The binder covers a largely greasy patch on its target, the ketopantoate reductase N-terminal domain-containing protein from Bordetella genomosp. 8, with acidic and basic residues close by. The binder is a small protein of three helices: the second and third do most of the covering, helped by the loop between them. Every structure here, and every verdict on binding, is computed from models rather than measured.

Target sequence: MTDNRTHRVAIVGAGAMGVMTGYHLFHPSVGVDFVVRPARSAKMPRAYSLYSYDDGAIHDFGGFGVLTDPLDLAKADYDFVILAMDGASLSGDQGRILLTRIGQAIRQRDTVLIVGSIGIGLRELAIAASGLPEDRVLSGRLGLLCHEISDVALPLHAPTDPALLARSDFAMRHLSDVCSPCGST

Starting binder, the first current lead: MKYTTKEAVEKLLELIKSSNFTPRELAREVQKFEEPVDDVGDFIFLVPILRKYLRKDDDDDEDEDR

Computed backbone of the complex, before any changes:
Amino acid sequence: MTDNRTHRVAIVGAGAMGVMTGYHLFHPSVGVDFVVRPARSAKMPRAYSLYSYDDGAIHDFGGFGVLTDPLDLAKADYDFVILAMDGASLSGDQGRILLTRIGQAIRQRDTVLIVGSIGIGLRELAIAASGLPEDRVLSGRLGLLCHEISDVALPLHAPTDPALLARSDFAMRHLSDVCSPCGST
Amino acid sequence: MKYTTKEAVEKLLELIKSSNFTPRELAREVQKFEEPVDDVGDFIFLVPILRKYLRKDDDDDEDEDR
């Protein structure tokens, strides 16, 4: 075991919210692993290209790991496991099975499960299905503004460079330091 | 105890700087500060808090280069 990083996080889901969460948390001292189904893993690029509406430039995000078996979370000491999948997927039968396996994998660590998905009762569902104690399950908004490029016919914000935007995997804006809407936008 | 959302985040970030929280201890502190938050239009965003916590020892690089 030759991990020189001081922290490690896992992110469940590699849609816009998951990738952007990984981008903002990734650092030479902070490892990021995505947990995705095998079919998604096969489609993931080695690095994502992220267009920022704030500076009109592409930001690359690579160097992350990919897991396709939630039980493999037991192979490292994660600070957080962050659920970045939609709430409907999480509340279904497969989401509950996923939560149970995550709970099994991290039970003997000090890892906190973070419910970033929006939906009523998702924290309580995650506690029940994972079997983790309440103080190891945190819920809340991730605080990211992002979208996939494939679903947008027009730019959402300025400044915009259509050529760079078209080459990007996701578009994003600045990470909020506090909350939204915490005053002027 | 009641805080505005901004006050809660400011106090939480200050605690992160001055303490060596485990992930579980951080989660308890976040939950404590969420209770007094007015939930009309205001939310504590988790990614900025997690970022500050995870990068605590490398804090010089957390500027506005985004």
């Amino acid at each position: 075991m030759t991990d020189n990083r001081t922290h490690r996080v896992a992110i469940v889901g590699a849609g816009a919210m998951g990738v952007m969460t990984g981008y903002h948390l990734f650092h030479p001292s902070v490892g990021v692993d995505f947990v995705v189904r095998p079919a998604r893993s096969a489609k993931m690029p080695r690095a994502y290209s992220l267009y920022s509406y704030d500076d009109g430039a592409i930001h690359d995000f690579g160097g992350f790991g990919v897991l396709t078996d939630p039980l493999d979370l037991a192979k490292a000491d994660y600070d957080f496991v962050i659920l970045a999948m939609d709430g409907a997927s999480l509340s279904g039968d497969q989401g509950r099975i996923l939560l149970t396996r995550i709970g099994q994998a991290i039970r003997q660590r000090d890892t906190v499960l973070i419910v970033g998905s929006i939906g009523i009762g998702l924290r309580e569902l995650a506690i029940a299905a994972s079997g983790l104690p309440e103080d190891r399950v945190l819920s809340g908004r991730l605080g990211l503004l992002c979208h996939e490029i494939s679903d947008v016919a027009l730019p959402l914000h300025a400044p915009t460079d259509p050529a760079l935007l078209a080459r990007s995997d996701f578009a994003m804006r600045h990470l909020s330091d506090v909350c939204s809407p915490c005053g002027s936008t | 105890m009641k805080y505005t959302t901004k006050e809660a985040v400011e106090k939480l970030l200050e605690l992160i700087k001055s303490s060596n929280f485990t992930p579980r201890e951080l989660a308890r502190e976040v939950q404590k500060f969420e209770e007094p938050v007015d939930d009309v239009g205001d939310f504590i965003f988790l990614v900025p808090i997690l970022r500050k916590y995870l990068r605590k020892d490398d804090d010089d690089d957390e500027d506005e280069d985004r």

On the target, the greasy patch includes Val9, Leu25, Val30, Phe80, Val112, Ile114 and Leu138. Asp110, Asp135 and Arg141 supply charge.

The first mutation puts glutamate in place of Arg24 on the binder's helix 2. Arg24 forms a salt bridge with target Asp135 and packs against Asp135 and Arg136. Evaluated in the model, this mutant is predicted to bind far more weakly than the current lead, which stays as it is. Glu24 still packs on Arg136, but the salt bridge is gone and the new side chain lies near Asp110. The likely reason is charge: an acid now faces acidic residues.

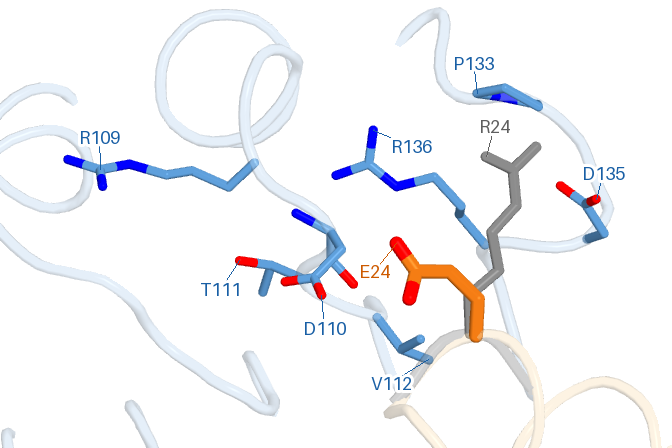
Close-up of glutamate in place of Arg24, with the old side chain gray, the new one orange and target residues, including Asp110, Asp135 and Arg136, blue. Dashes in these pictures mark polar contacts in a single prediction; some don't hold up in repeat predictions, and the text doesn't count them.

Next comes serine in place of Ala27, also on helix 2, where the alanine packs on target Val112. With this mutation, the overall complex is predicted to be just as tightly bound, and the lead is unchanged. Ser27 keeps the Val112 contact and its side chain adds a hydrogen bond to the backbone of Asp135. Serine is nearly as small as alanine, which probably explains why it fits.

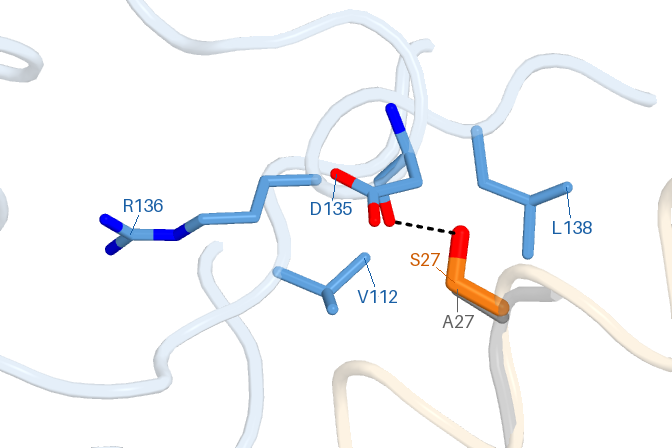
Close-up of serine in place of Ala27, with target Val112, Asp135, Arg136 and Leu138.

The next mutant carries four mutations: leucine in place of Gln31, glutamine in place of Glu34, tyrosine in place of Phe43 and glutamine in place of Leu46. In the lead, Gln31 packs on target Leu138 and hydrogen-bonds to the backbone of Val137, Glu34 only grazes Ser139, Phe43 packs on Arg141, and Leu46 packs on Leu138 and Gly140 while pairing backbone to backbone with Arg141. Bearing these substitutions, the binder is predicted to bind the target far less strongly, so none is kept. The model finds no placement it trusts, so new contacts cannot be read. Polar glutamine for greasy Leu46 may contribute, but the four are not separated.

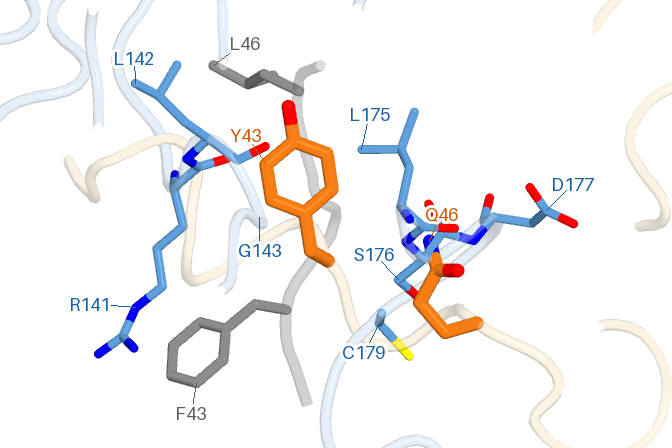
Close-up of glutamine in place of Leu46 and tyrosine in place of Phe43, laid onto the earlier design's pose, with target Arg141, Leu142, Gly143 and Leu175 among the residues drawn.

Glutamate now goes in place of Asp61, a loop residue with no steady contact to the target. Evaluated in the model, this mutant is predicted to bind as strongly as the current lead, which stays. Glu61 finds no steady contact either. The charge is the same and only the length differs, so little change is unsurprising.

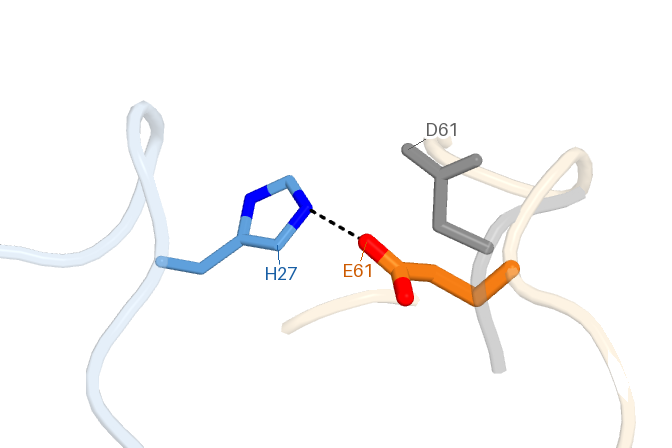
Close-up of glutamate in place of Asp61, with target His27.

Valine in place of Arg28 is the next mutation. On helix 2, Arg28 packs on target Asp135 and forms a salt bridge with it. With valine there, the overall complex is predicted to be just as tightly bound, and the lead is retained. Val28 merely brushes Asp135, and the salt bridge is lost. Arg24 still pairs with the same aspartate, which may cover the loss.

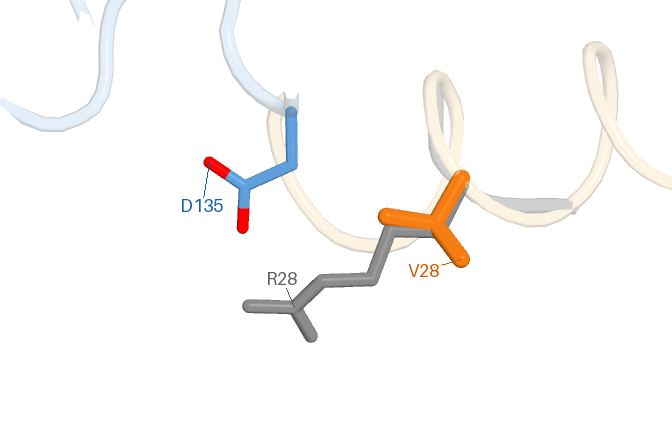
Close-up of valine in place of Arg28, with target Asp135.

Alanine then replaces Asp58, a loop residue that packs on target His27 and hydrogen-bonds to Ser29. Bearing this substitution, the binder is predicted to bind with unchanged strength, and the lead stays. Ala58 touches His27 and Ser29 only lightly and cannot make the side-chain hydrogen bond. Elsewhere, binder Lys6 gains packing on Cys179. The lost bond seems to be worth little in this model.

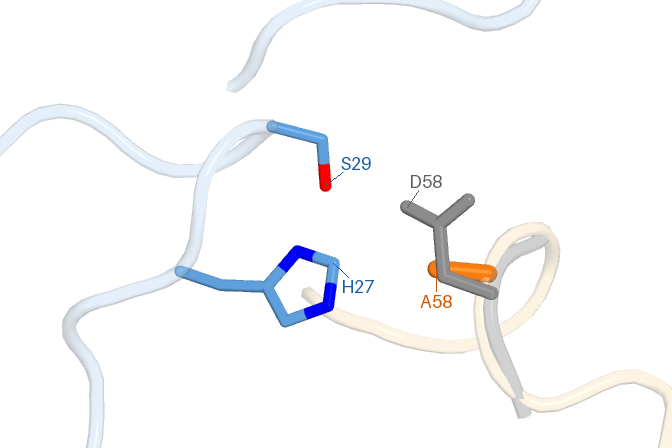
Close-up of alanine in place of Asp58, with target His27 and Ser29.

Four mutations come together next: valine in place of Pro23, methionine in place of Val30, tyrosine in place of Pro48 and serine in place of Asp58. Pro23 packs on target Asp79, Phe80 and Val112, Val30 on Leu138, and Pro48 on Leu175; Asp58 has the His27 and Ser29 contacts already described. Evaluated in the model, this mutant is predicted to bind far more weakly than the current lead, and all four are dropped. The pose shifts. Val23 adds Asp110 to its contacts, Met30 keeps Leu138, Tyr48 adds Val178, and Ser58 keeps only the bond to Ser29. Binder Arg24 loses its packing on Asp135 and pairs with Asp110. The contacts at the mutated sites largely survive, so they do not explain the size of the drop.

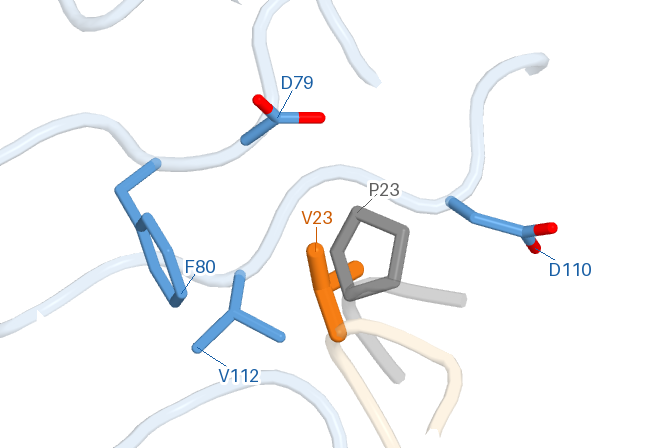
Close-up of valine in place of Pro23, with target Asp79, Phe80, Asp110 and Val112.

Asparagine now goes in place of Phe45, in the loop before helix 3. The phenylalanine packs on target Arg141, Gly143, Ser176, Cys179 and Ser180 and pairs backbone to backbone with Val178. With this mutation, the overall complex is predicted to be more tightly bound, so Asn45 is carried forward in a new current lead. Its side chain hydrogen-bonds to the backbone of Gly143 and Ser176, and its backbone pairs with Asp177. Asparagine can offer these polar side-chain bonds and phenylalanine cannot, which is the likely gain.

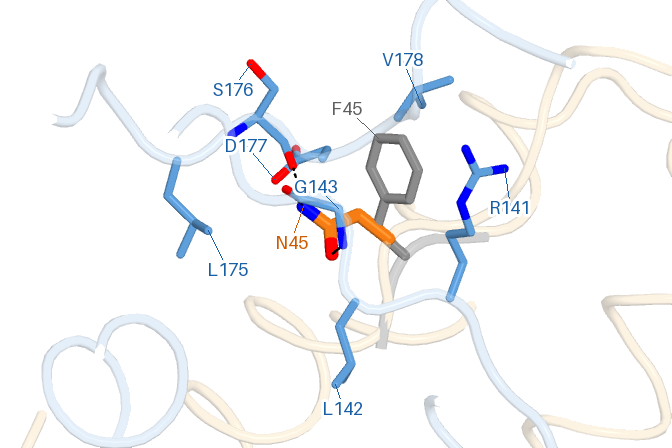
Close-up of asparagine in place of Phe45, with target Arg141, Gly143, Ser176, Asp177 and Val178 among the residues drawn.

On this lead, the next mutant has threonine in place of Gly41, alanine in place of Phe43, tryptophan in place of Leu50 and glutamate in place of Leu54. Gly41 makes only slight contact with target Cys179, Ser180 and Pro181. Phe43 packs on Arg141 and Cys179, and its backbone pairs with Cys179. Leu50 packs on Leu25, Phe80 and Ile114, and Leu54 on His7, Val9, Leu25, Val30, Asp79 and Phe80. Bearing these substitutions, the binder is predicted to bind the target far less strongly, and the lead stands. No trustworthy pose emerges. A charged glutamate for Leu54 suits greasy surroundings poorly and may contribute, but the mutations are not isolated.

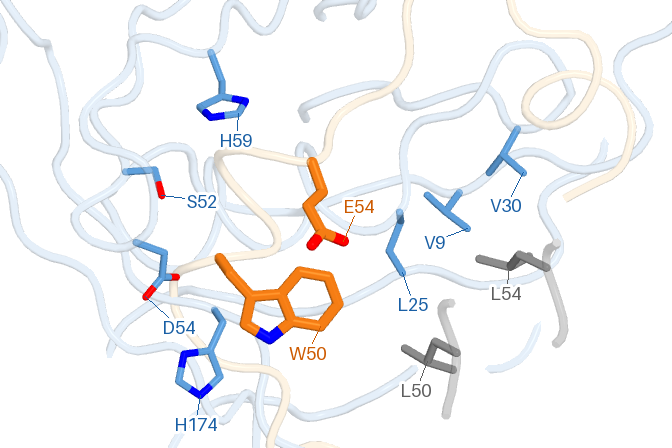
Close-up of glutamate in place of Leu54 and tryptophan in place of Leu50, laid onto the earlier design's pose, with target Val9, Leu25 and Val30 among the residues drawn.

Another set of four follows: methionine in place of Phe33, alanine in place of Asp42, aspartate in place of Asn45 and isoleucine in place of Val47. Phe33 has no steady contact, Asp42 packs on target Val178, Asn45 has the bonds just described, and Val47 packs on His24, Leu142, Leu144 and Leu175. Evaluated in the model, this mutant is predicted to bind as strongly as the current lead, which is kept. Asp45 swaps its hydrogen bonds for a salt bridge with Arg141, and Ile47 adds Thr21. Met33 and Ala42 make no steady contact. The new charge pair may offset the lost bonds.

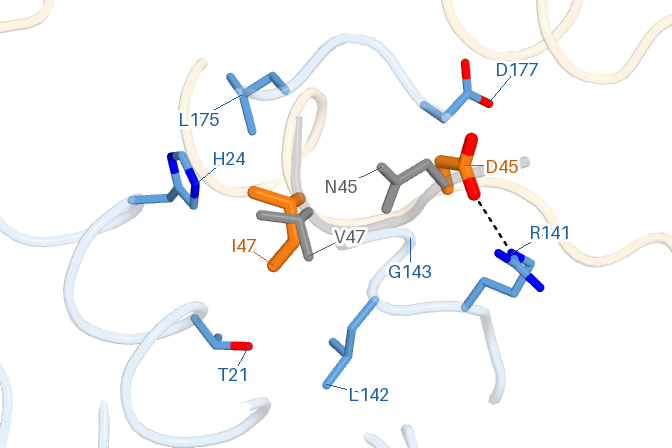
Close-up of isoleucine in place of Val47 and aspartate in place of Asn45, with target Thr21, His24, Arg141 and Gly143 among the residues drawn.

Aspartate in place of Glu10 is a single mutation on helix 1, at a residue without steady target contact. With it, the overall complex is predicted to be just as tightly bound, and the lead does not change. Asp10 now lies near target Asp177, a like charge, while binder Lys6 gains a salt bridge with that same residue. The two effects may cancel.

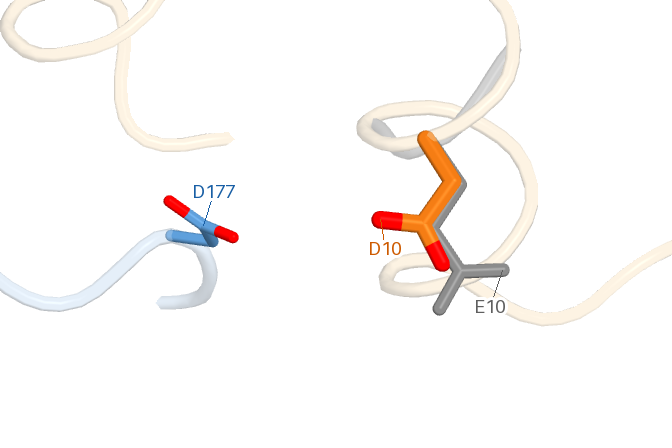
Close-up of aspartate in place of Glu10, with target Asp177.

The next mutant combines tryptophan in place of Gln31, glutamine in place of Pro48, histidine in place of Leu50 and glutamine in place of Arg55. In the lead, Gln31 packs on target Leu138, Pro48 on Leu175, and Leu50 on Leu25, Phe80 and Ile114; Arg55 packs on His27, and its side chain hydrogen-bonds to the backbone of His24 and Phe26. Bearing these substitutions, the binder is predicted to bind the target far less strongly, and all four are set aside. It settles in a different pose, where Trp31 packs on Glu134 and Asp135 and the other three new residues have no steady contact. Polar histidine is a poor stand-in for greasy Leu50, one possible factor among four.

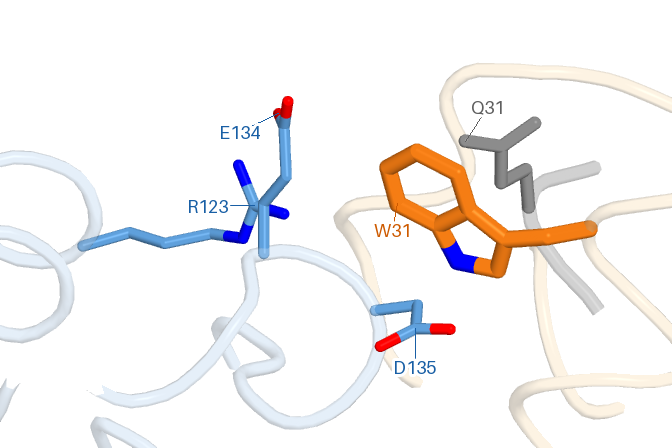
Close-up of tryptophan in place of Gln31, with the old binder laid onto the new pose and target Arg123, Glu134 and Asp135.

Serine in place of Ala27 returns, now alongside Asn45. In this lead, Ala27 packs on target Val112 and Leu138. Evaluated in the model, this mutant is predicted to bind as strongly as the current lead, which remains. Ser27 gives up Leu138, keeps Val112 and again bonds to the backbone of Asp135. A polar contact probably replaces a greasy one at little net cost.

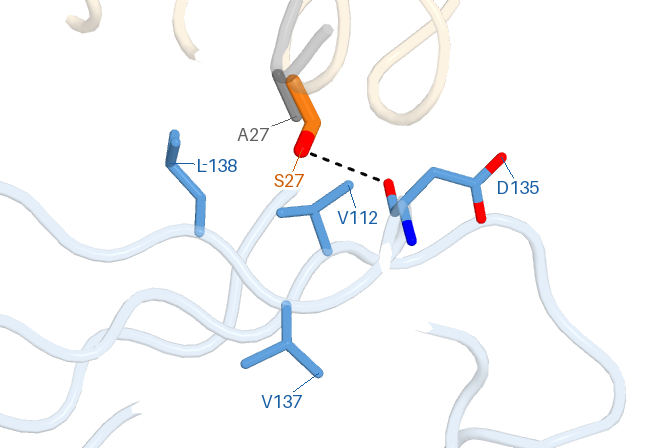
Close-up of serine in place of Ala27, with target Val112, Asp135, Val137 and Leu138.

The same serine appears next with glutamate in place of Lys6, lysine in place of Pro36 and isoleucine in place of Val47. Lys6 only skims target Val178, Pro36 has no steady contact, and Ala27 and Val47 have the contacts already given. With these four mutations, the overall complex is predicted to be more tightly bound, and all four join Asn45 in the new current lead. Ser27 repeats its bond to the Asp135 backbone, and Ile47 packs on Thr21, Leu142 and Leu144. Glu6 and Lys36 make no steady contact. Binder Gln31 gains a hydrogen bond to Arg123, and Thr22 one to Asp110. Serine alone brings no gain on the previous lead; beyond that, the contacts do not show which mutation matters.

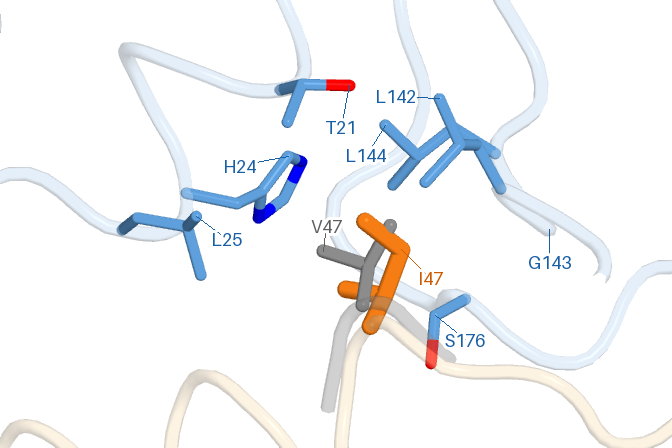
Close-up of isoleucine in place of Val47, with target Thr21, His24, Leu142 and Leu144 among the residues drawn.

The next mutant has lysine in place of Arg28, aspartate in place of Asn45, lysine in place of Leu50 and leucine in place of Asp58. Arg28 pairs with target Asp135, Asn45 packs on Arg141 and Gly143 and bonds to the Gly143 backbone, Leu50 packs on Leu25, Phe80 and Ile114, and Asp58 hydrogen-bonds to His27 and Ser29. Bearing these substitutions, the binder is predicted to bind the target far less strongly, and the lead stays. No dependable pose forms. A charged lysine for Leu50 fits a greasy site badly and may contribute, though the four are tested only together.

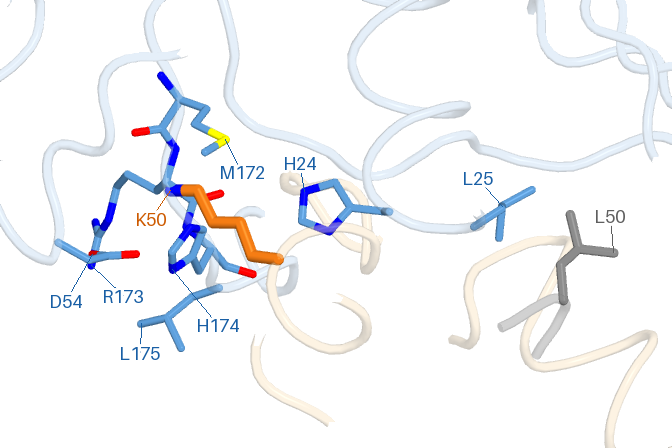
Close-up of lysine in place of Leu50, laid onto the earlier design's pose, with target His24, Leu25 and Leu175 among the residues drawn.

The best design overall is therefore the lead carrying Glu6, Ser27, Lys36, Asn45 and Ile47, predicted to bind more strongly than the starting binder.

Final binder sequence: MKYTTEEAVEKLLELIKSSNFTPRELSREVQKFEEKVDDVGDFINLIPILRKYLRKDDDDDEDEDR

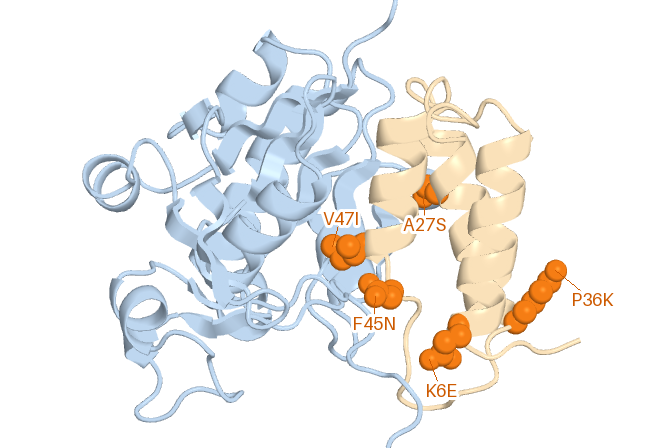
The whole final complex, with the target pale blue, the binder pale orange and the side chains that differ from the start as orange spheres.

The predictions favor a binder that meets this target with a greasy core and well-placed polar groups around it. Leu50 and Leu54 on helix 3 carry the core, against target Leu25, Phe80 and their neighbors. Tryptophan, histidine and lysine at position 50, and glutamate at 54, all appear in much weaker mutants, though always in company, so keeping leucine is prudent rather than proven. Leu46 and Gln31 deserve similar caution.

The clearest single lesson is at position 24, where a positive charge suits Asp135 and an acid is to be avoided. Arg28 faces the same aspartate, yet valine is tolerated there. Position 45 favors asparagine over phenylalanine; aspartate gives mixed results in combinations. Position 27 accepts a small residue, alanine or serine, and position 47 a greasy one, valine or isoleucine. Asp58 bonds to the target, but alanine costs nothing noticeable. What to avoid, above all, is an acid facing Asp110 and Asp135, and, with less certainty, polar or charged side chains in the greasy core.